# Fitting a helical minibinder to a face of mixed chemistry

A protein surface that mixes oily and charged side chains poses two problems at once. A binder has to cover the nonpolar groups closely, and it has to offer partners to any polar groups it takes away from water.

Our example is a DSP-PTPase phosphatase fused to an NAD+ kinase domain-containing protein, from unclassified Gammaproteobacteria. The sequence used here may be just one domain of it.

Target: MFEEIKNFYRISDAIATAGQPTPEQFHDIKQEGFDVVINLARHDSPDAIEDEAAIVEGLNLDYVHIPVDFTAPALSDLKRFFATMDRYRFNNIFVHCACNWRVSAFIFLYQTVRCDVPVATSVRDLHAVWQPDETWLAFIDSILKHYNIDA

Starting binder, 71 residues: QDFDLSEDIEELKRLKGPQDIYLAYFKISRKWVRLKSELSPDDPDAKRLDRQFAEVSEVFREFQARLARQR

Here is the predicted structure of the unmutated complex.
Amino acid sequence: MFEEIKNFYRISDAIATAGQPTPEQFHDIKQEGFDVVINLARHDSPDAIEDEAAIVEGLNLDYVHIPVDFTAPALSDLKRFFATMDRYRFNNIFVHCACNWRVSAFIFLYQTVRCDVPVATSVRDLHAVWQPDETWLAFIDSILKHYNIDA
Amino acid sequence: QDFDLSEDIEELKRLKGPQDIYLAYFKISRKWVRLKSELSPDDPDAKRLDRQFAEVSEVFREFQARLARQR
Repeated sequence: MFEEIKNFYRISDAIATAGQPTPEQFHDIKQEGFDVVINLARHDSPDAIEDEAAIVEGLNLDYVHIPVDFTAPALSDLKRFFATMDRYRFNNIFVHCACNWRVSAFIFLYQTVRCDVPVATSVRDLHAVWQPDETWLAFIDSILKHYNIDA
Repeated sequence: QDFDLSEDIEELKRLKGPQDIYLAYFKISRKWVRLKSELSPDDPDAKRLDRQFAEVSEVFREFQARLARQR
């Protein structure tokens, strides 16, 4: 079942997020009509799949790997993510990491900074997945300041 | 400079609307990080802020639990 992927959360008709899928679950992602898989996990993350790109591309899905250090998220990673999301804005996008923690924070920032989603709406989706730790709250705050977002 | 979340906790507890509660919790979370960034980790004010934010988190978790029970 598509919704049984680890820590699954659907953002919209076009965007779904989760933790690490199993190799078999990428077939479910394809069958649900997704066009691209974006992976924010590092290769040393829990349950990381060594040949994930080959599995995903073998299903005729696009694959983008933006490895984000959980202990030190960076603006440059976020900018790559923004550019990737903008590139695929007319497609169905599946975004994952190990536990959906990095992804939920990056999606929150994308919605708030790039899509003008009201903070009260985007923060609900973030907190449905987790309450970010001090490191990720500081990162989020620094990004909102960088883009002059009053929240 | 007040290193204190007491009033923020009281305001959070009084809010009724889900959208207001999500927004308030987020604002308090950011305030907590900003205030702590001005203090050394050993500062008694930093430790008090951490205890206060643990209470904020508990209030928010209670709200989320109520929401889940209604659906």

All structures and binding effects below are computed predictions, and none is an experimental finding.

The binder meets the target with its helices 2 and 3. Residues numbered above 100 belong to the target, and the rest to the binder unless noted. Each variant is built on the baseline, the best design so far, and compared with it.

## Helix 2 along the target's face

True or false: relative to the starting design, F26A would favor binding.

Prediction: False; it disfavors binding. Phe26, on helix 2, rests against a nonpolar patch made of the target's Phe108, Val119, Val123, Ile140, Leu144 and Ala151. With alanine, no reliable binding arrangement emerges. A methyl group is probably too small to cover this surface.

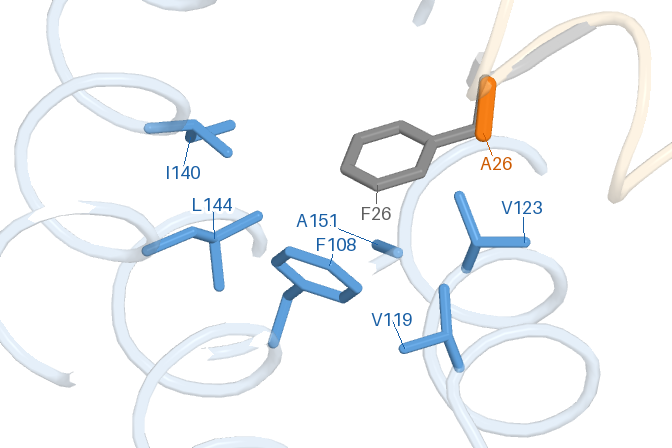
F26A overlaid on the earlier pose near Phe108, Val123 and Leu144, with the old side chain gray, the new one orange and target residues blue. The close-ups each come from a single predicted structure, whose polar contacts are dashed; the text counts only contacts that most of the models share.

Is binding lower or higher after R30K?

Prediction: Lower. Arg30 forms a salt bridge with the target's Asp141. Lysine keeps the positive charge, yet the binder's placement becomes uncertain. The site may need arginine's longer reach and flat guanidinium group, which can donate several hydrogen bonds.

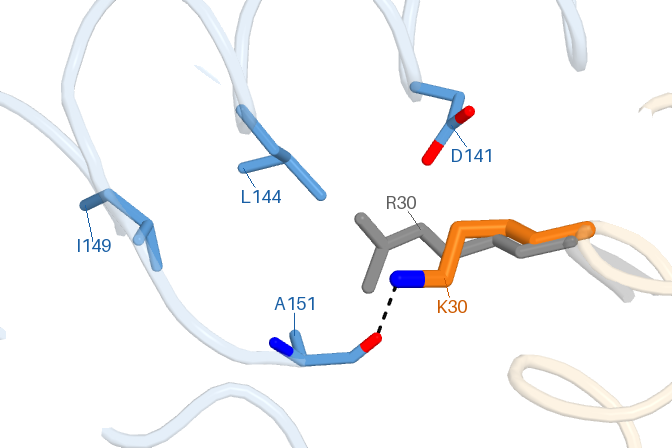
R30K beside the target's Asp141, Leu144 and Ala151.

Is binding impaired by Q19E?

Prediction: Not at all; it is greatly enhanced, and this becomes the baseline. Gln19, early in helix 2, lies against Ala120, whereas glutamate only grazes it, so the contacts do not explain the gain. Attraction to the target's nearby Arg124 is one possibility.

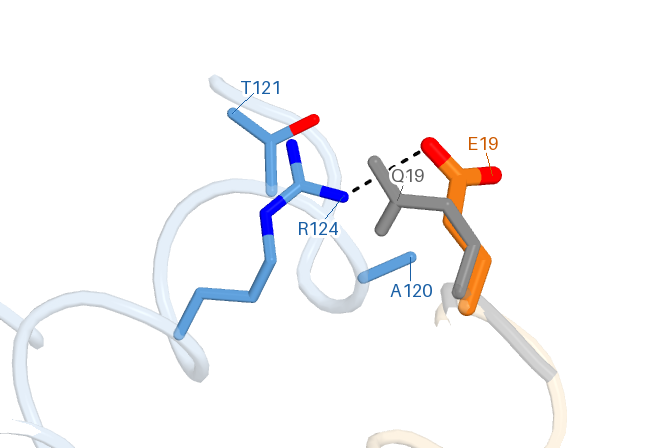
Q19E with the target's Ala120, Thr121 and Arg124.

Consider V33N. Does it raise, lower or preserve binding?

Prediction: It lowers it sharply. Val33 nestles against Glu134, Leu137 and Ala138. Asparagine adds a hydrogen bond to the Glu134 backbone but gives up Ala138, and Arg30 and Gln64 also lose contacts. A polar amide seems a poor trade for valine's nonpolar fit.

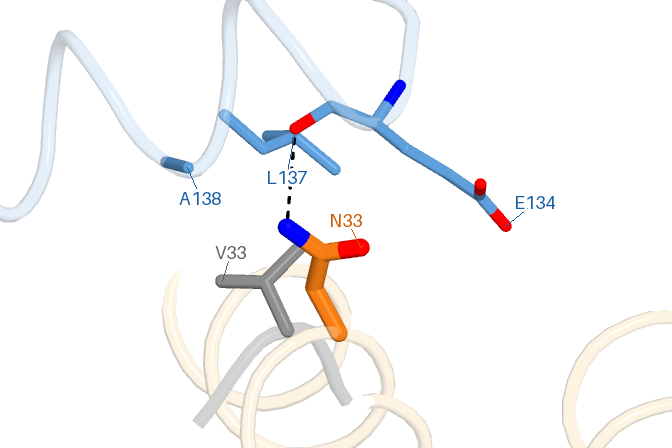
V33N among the target's Glu134, Leu137 and Ala138.

Does R30Y make this a better or a worse binder?

Prediction: A much worse binder. Arg30 both leans on Asp141 and pairs with its charge. Tyrosine cannot form that salt bridge, which may be why no dependable complex is found.

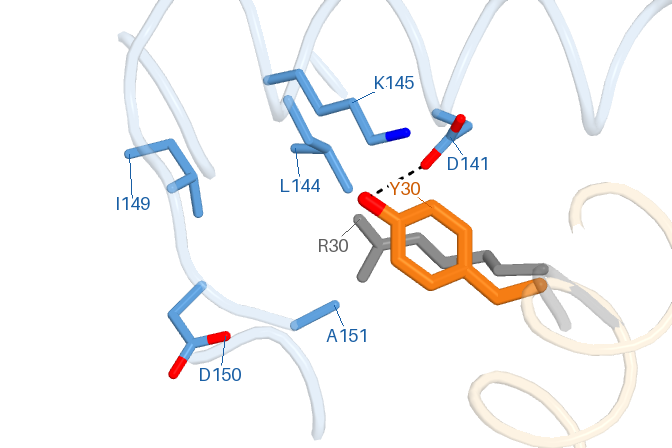
R30Y near the target's Asp141, Leu144 and Lys145.

Is the K36M variant worth pursuing?

Prediction: No, it binds worse. Lys36, farther along helix 2, makes a salt bridge with Glu134. Methionine is similar in length but neutral, and it only brushes that residue, while Arg30 and Val33 lose some packing. The charge appears to be what counts here.

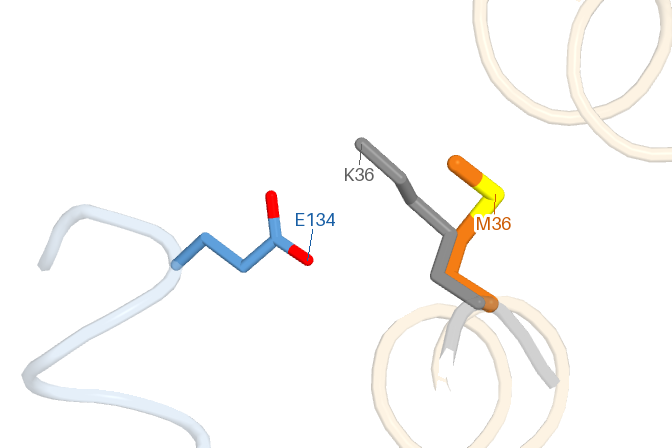
K36M opposite the target's Glu134.

## The flanks: His127, Gln131 and Arg124

True or false: Q64R would favor binding over the baseline.

Prediction: False; it disfavors binding. Gln64, on helix 3, hydrogen-bonds to the backbone of His127. Arginine keeps that bond and adds one to Gln131, which Phe60 now touches too. These extra contacts leave the decline unexplained.

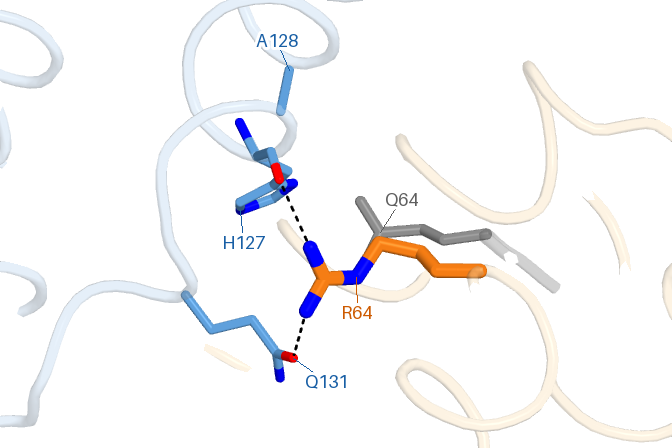
Q64R with the target's His127, Ala128 and Gln131.

Is binding lower or higher after E19D?

Prediction: Neither; it is essentially the same, and Glu19 stays. The shorter aspartate trades a glancing contact with Ala120 for a salt bridge to Arg124. Since the two acids fare alike, negative charge in this area may matter more than a particular pairing.

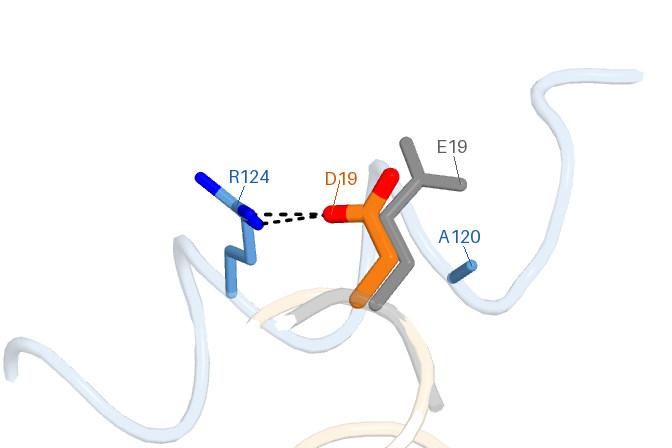
E19D near the target's Ala120 and Arg124.

Is binding impaired by F60W?

Prediction: Yes, it is impaired. Phe60, on helix 3, sits against His127, and tryptophan extends to Gln131 as well. However, Tyr25 loses its hydrogen bond to Gln131, Gln64 loses its bond to His127, and Tyr22 leaves Val123. The larger ring probably crowds its neighbors out of position.

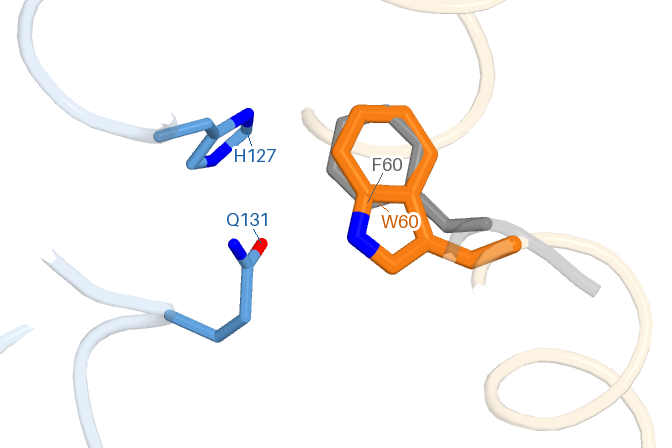
F60W beside the target's His127 and Gln131.

## Around Asp141, Leu137 and the nonpolar patch

Consider R34K. Does it raise, lower or preserve binding?

Prediction: It lowers it substantially. Arg34, one helical turn from Arg30, lies against Asp141 and forms a second salt bridge to it. Lysine holds no lasting contact with the target, suggesting that charge is not enough without arginine's length and shape.

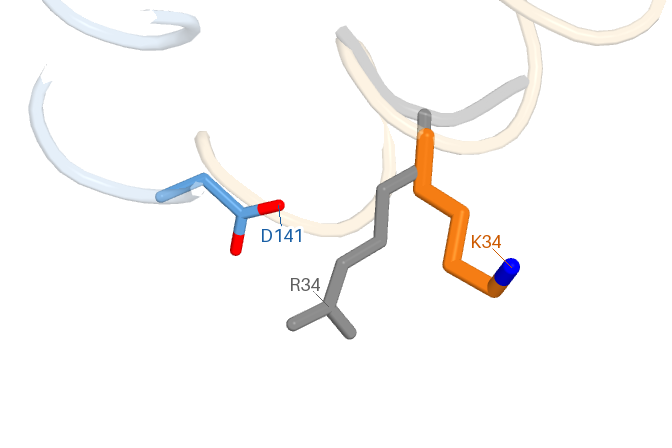
R34K opposite the target's Asp141.

Does L23Y make this a better or a worse binder?

Prediction: A far worse binder. Leu23, on helix 2, touches Val119 and Ala120. Tyrosine keeps both and hydrogen-bonds to the Ala151 backbone, but Tyr22 loses its packing against Val123, as does Arg30 against Asp141. The bulky ring may disturb how the helix sits.

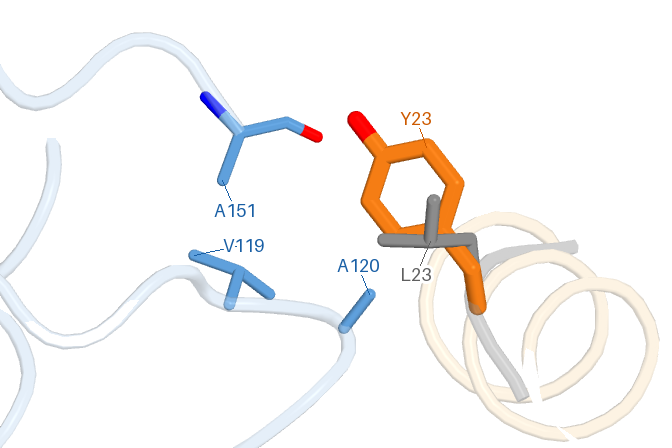
L23Y with the target's Val119, Ala120 and Ala151.

Is the F53Y variant worth pursuing?

Prediction: Yes, it binds better and becomes the baseline. Phe53, on helix 3, has no persistent target contact. Tyrosine just reaches Leu137, and Phe60 picks up Gln131. That Phe60 contact also appears in variants that bring no gain, so the added reach is a likelier cause, though the evidence is thin.

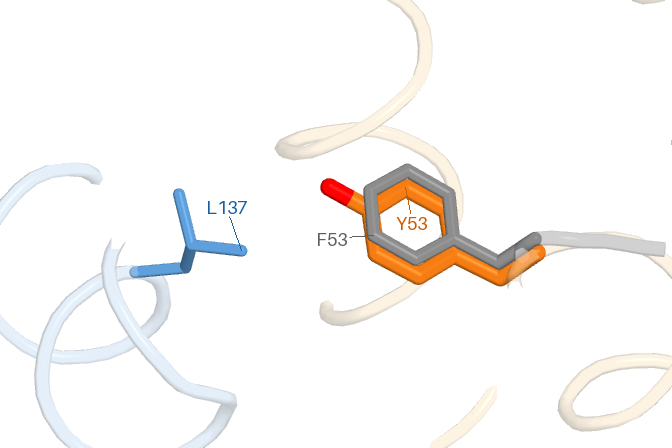
F53Y near the target's Leu137.

True or false: relative to the new baseline, F26S would favor binding.

Prediction: False; it disfavors binding. Of the nonpolar residues that Phe26 covers, serine keeps only Val123, though it hydrogen-bonds to the Ala151 backbone. Lys27, Val33 and Phe60 lose contacts too. As with alanine, a small side chain seems to leave the patch underfilled.

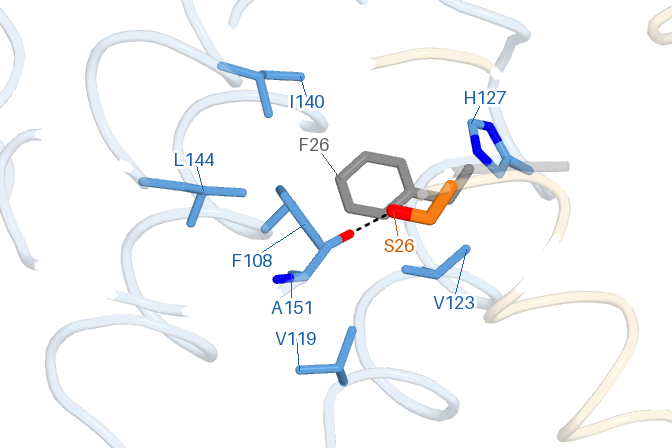
F26S with the target's Phe108, Val119, Val123, Leu144 and Ala151.

Is binding lower or higher after L23V + F26L + K27R?

Prediction: Higher, and all three substitutions enter the baseline. Val23 keeps Ala120 but releases Val119. Leu26 holds Phe108 and Val123, a smaller footprint than phenylalanine's, and Arg27 drops the contact lysine made with Ala151. Elsewhere, Tyr22 gains Ala120 and Ser57 hydrogen-bonds to Gln131, while Val33 and Phe60 each shed a contact.

The smaller side chains may let the helix settle differently, but no single substitution can take the credit. Position 26 evidently need not be aromatic in this setting.

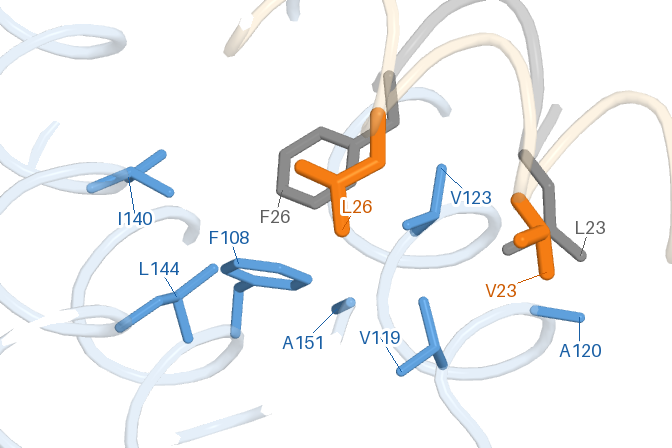
F26L and L23V against the target's Phe108, Val119, Ala120 and Val123.

## The middle of helix 2 and its neighbors

Is binding impaired by R30Y on this baseline?

Prediction: Yes, severely. Arg30 now touches Leu144 and hydrogen-bonds to the Ala151 backbone, in addition to pairing with Asp141. Tyrosine again leaves the binder without a convincing placement, probably because a neutral ring cannot do all these jobs.

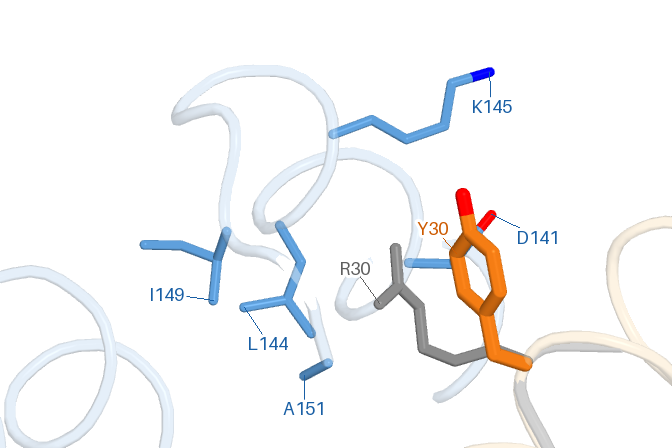
R30Y overlaid on the earlier pose, near the target's Asp141, Leu144 and Ala151.

Consider Y22R + Y25F + R61M. Does the combination raise, lower or preserve binding?

Prediction: It lowers it greatly. Tyr22 covers Ala120, Val123 and Arg124. Tyr25 lies against His127 and Gln131, and both it and helix 3's Arg61 hydrogen-bond to Gln131. The variant has no well-defined bound position. It removes both bonding groups and puts a positive charge near Arg124, and any of these changes could be responsible.

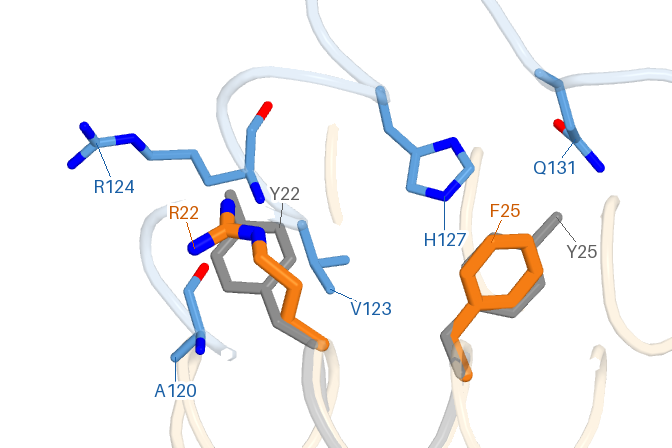
Y22R and Y25F overlaid on the earlier pose, with the target's Val123, Arg124, His127 and Gln131.

Does L26M + R30K + Q64M make this a better or a worse binder?

Prediction: A much worse binder. The substitutions alter Leu26 on the nonpolar patch, Arg30 at Asp141 and Gln64 at the His127 backbone, and no trustworthy complex results. R30K is a suspect because it is unfavorable alone in the starting design. Methionine also cannot replace glutamine's hydrogen bond, so the causes remain entangled.

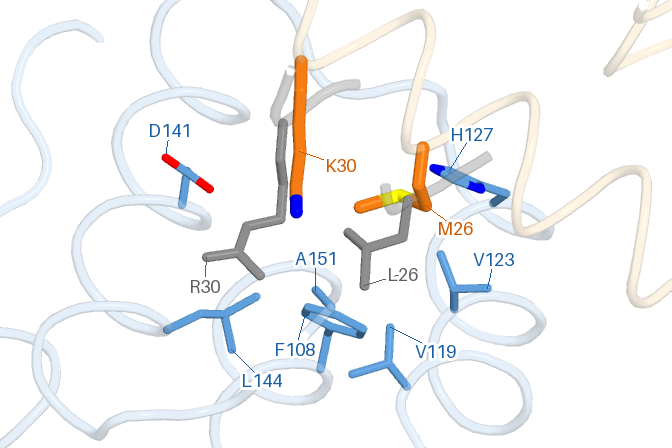
R30K and L26M near the target's Phe108, Val123, Asp141 and Leu144.

Is the V33T variant worth pursuing?

Prediction: No, it binds far worse. Val33 fits against Leu137 and Ala138. Threonine has nearly the same shape, with a hydroxyl replacing a methyl, yet the binder moves to a different pose in which Thr33 just skims the target's Tyr9. Together with V33N, this suggests that the spot tolerates polarity poorly.

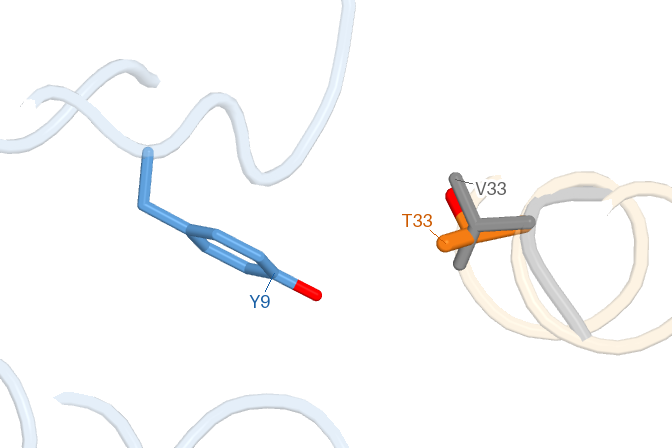
V33T near the target's Tyr9, with the earlier binder overlaid on the new pose.

True or false: R34M would favor binding over the baseline.

Prediction: False; it strongly disfavors binding. Methionine offers a long chain but cannot reproduce Arg34's salt bridge to Asp141, and the binder's position becomes unreliable. With lysine also unfavorable, the guanidinium group itself looks important.

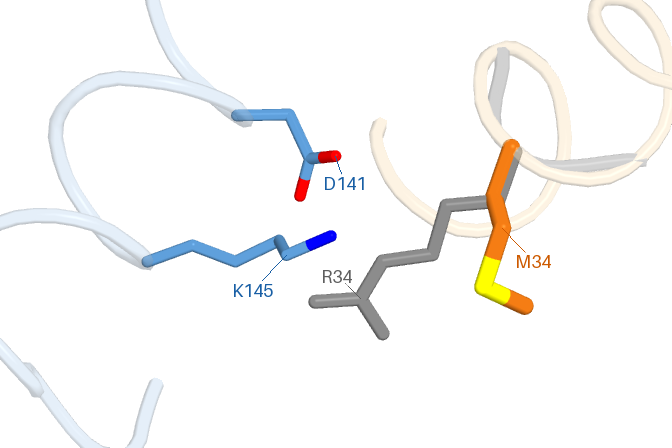
R34M overlaid on the earlier pose, beside the target's Asp141 and Lys145.

## What this target wants from a binder

The best design carries Q19E + L23V + F26L + K27R + F53Y. It is predicted to bind far better than the starting design, with a confidently modelled interface.

Final binder: QDFDLSEDIEELKRLKGPEDIYVAYLRISRKWVRLKSELSPDDPDAKRLDRQYAEVSEVFREFQARLARQR

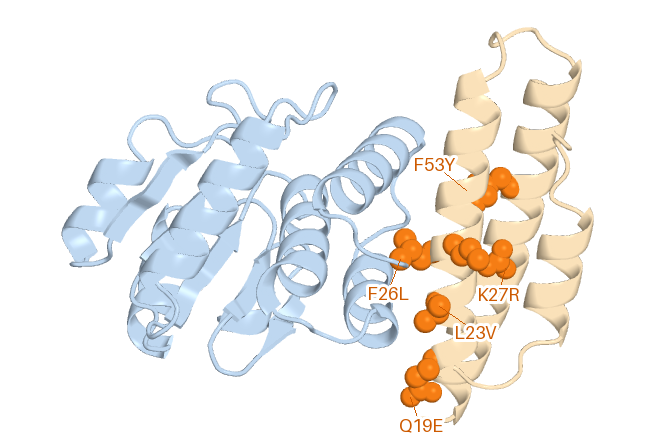
The final complex, with the target pale blue, the binder pale orange and side chains that differ from the start as orange spheres.

The predictions favor a helix that pairs nonpolar contacts with specific charges. Arginines at binder positions 30 and 34 meet the target's Asp141, Lys36 meets Glu134, and either acid suits position 19 near Arg124. Position 26 calls for a sizable nonpolar side chain against Phe108 and Val123, and position 33 for valine against Leu137 and Ala138. A modest aliphatic residue suits position 23.

On the flanks, the favored design keeps Tyr22 over Val123 and adds Tyr53 at Leu137. Tyr25, Ser57, Phe60, Arg61 and Gln64 surround the target's His127 and Gln131, although not all are tested individually.

The predictions argue against replacing the arginines at 30 or 34, even with lysine, and against neutralizing position 36. They also disfavor small residues at 26, polar ones at 33, and extra bulk at 23, 60 or 64. A new hydrogen bond is no guarantee of better predicted binding, particularly when it costs the packing around it.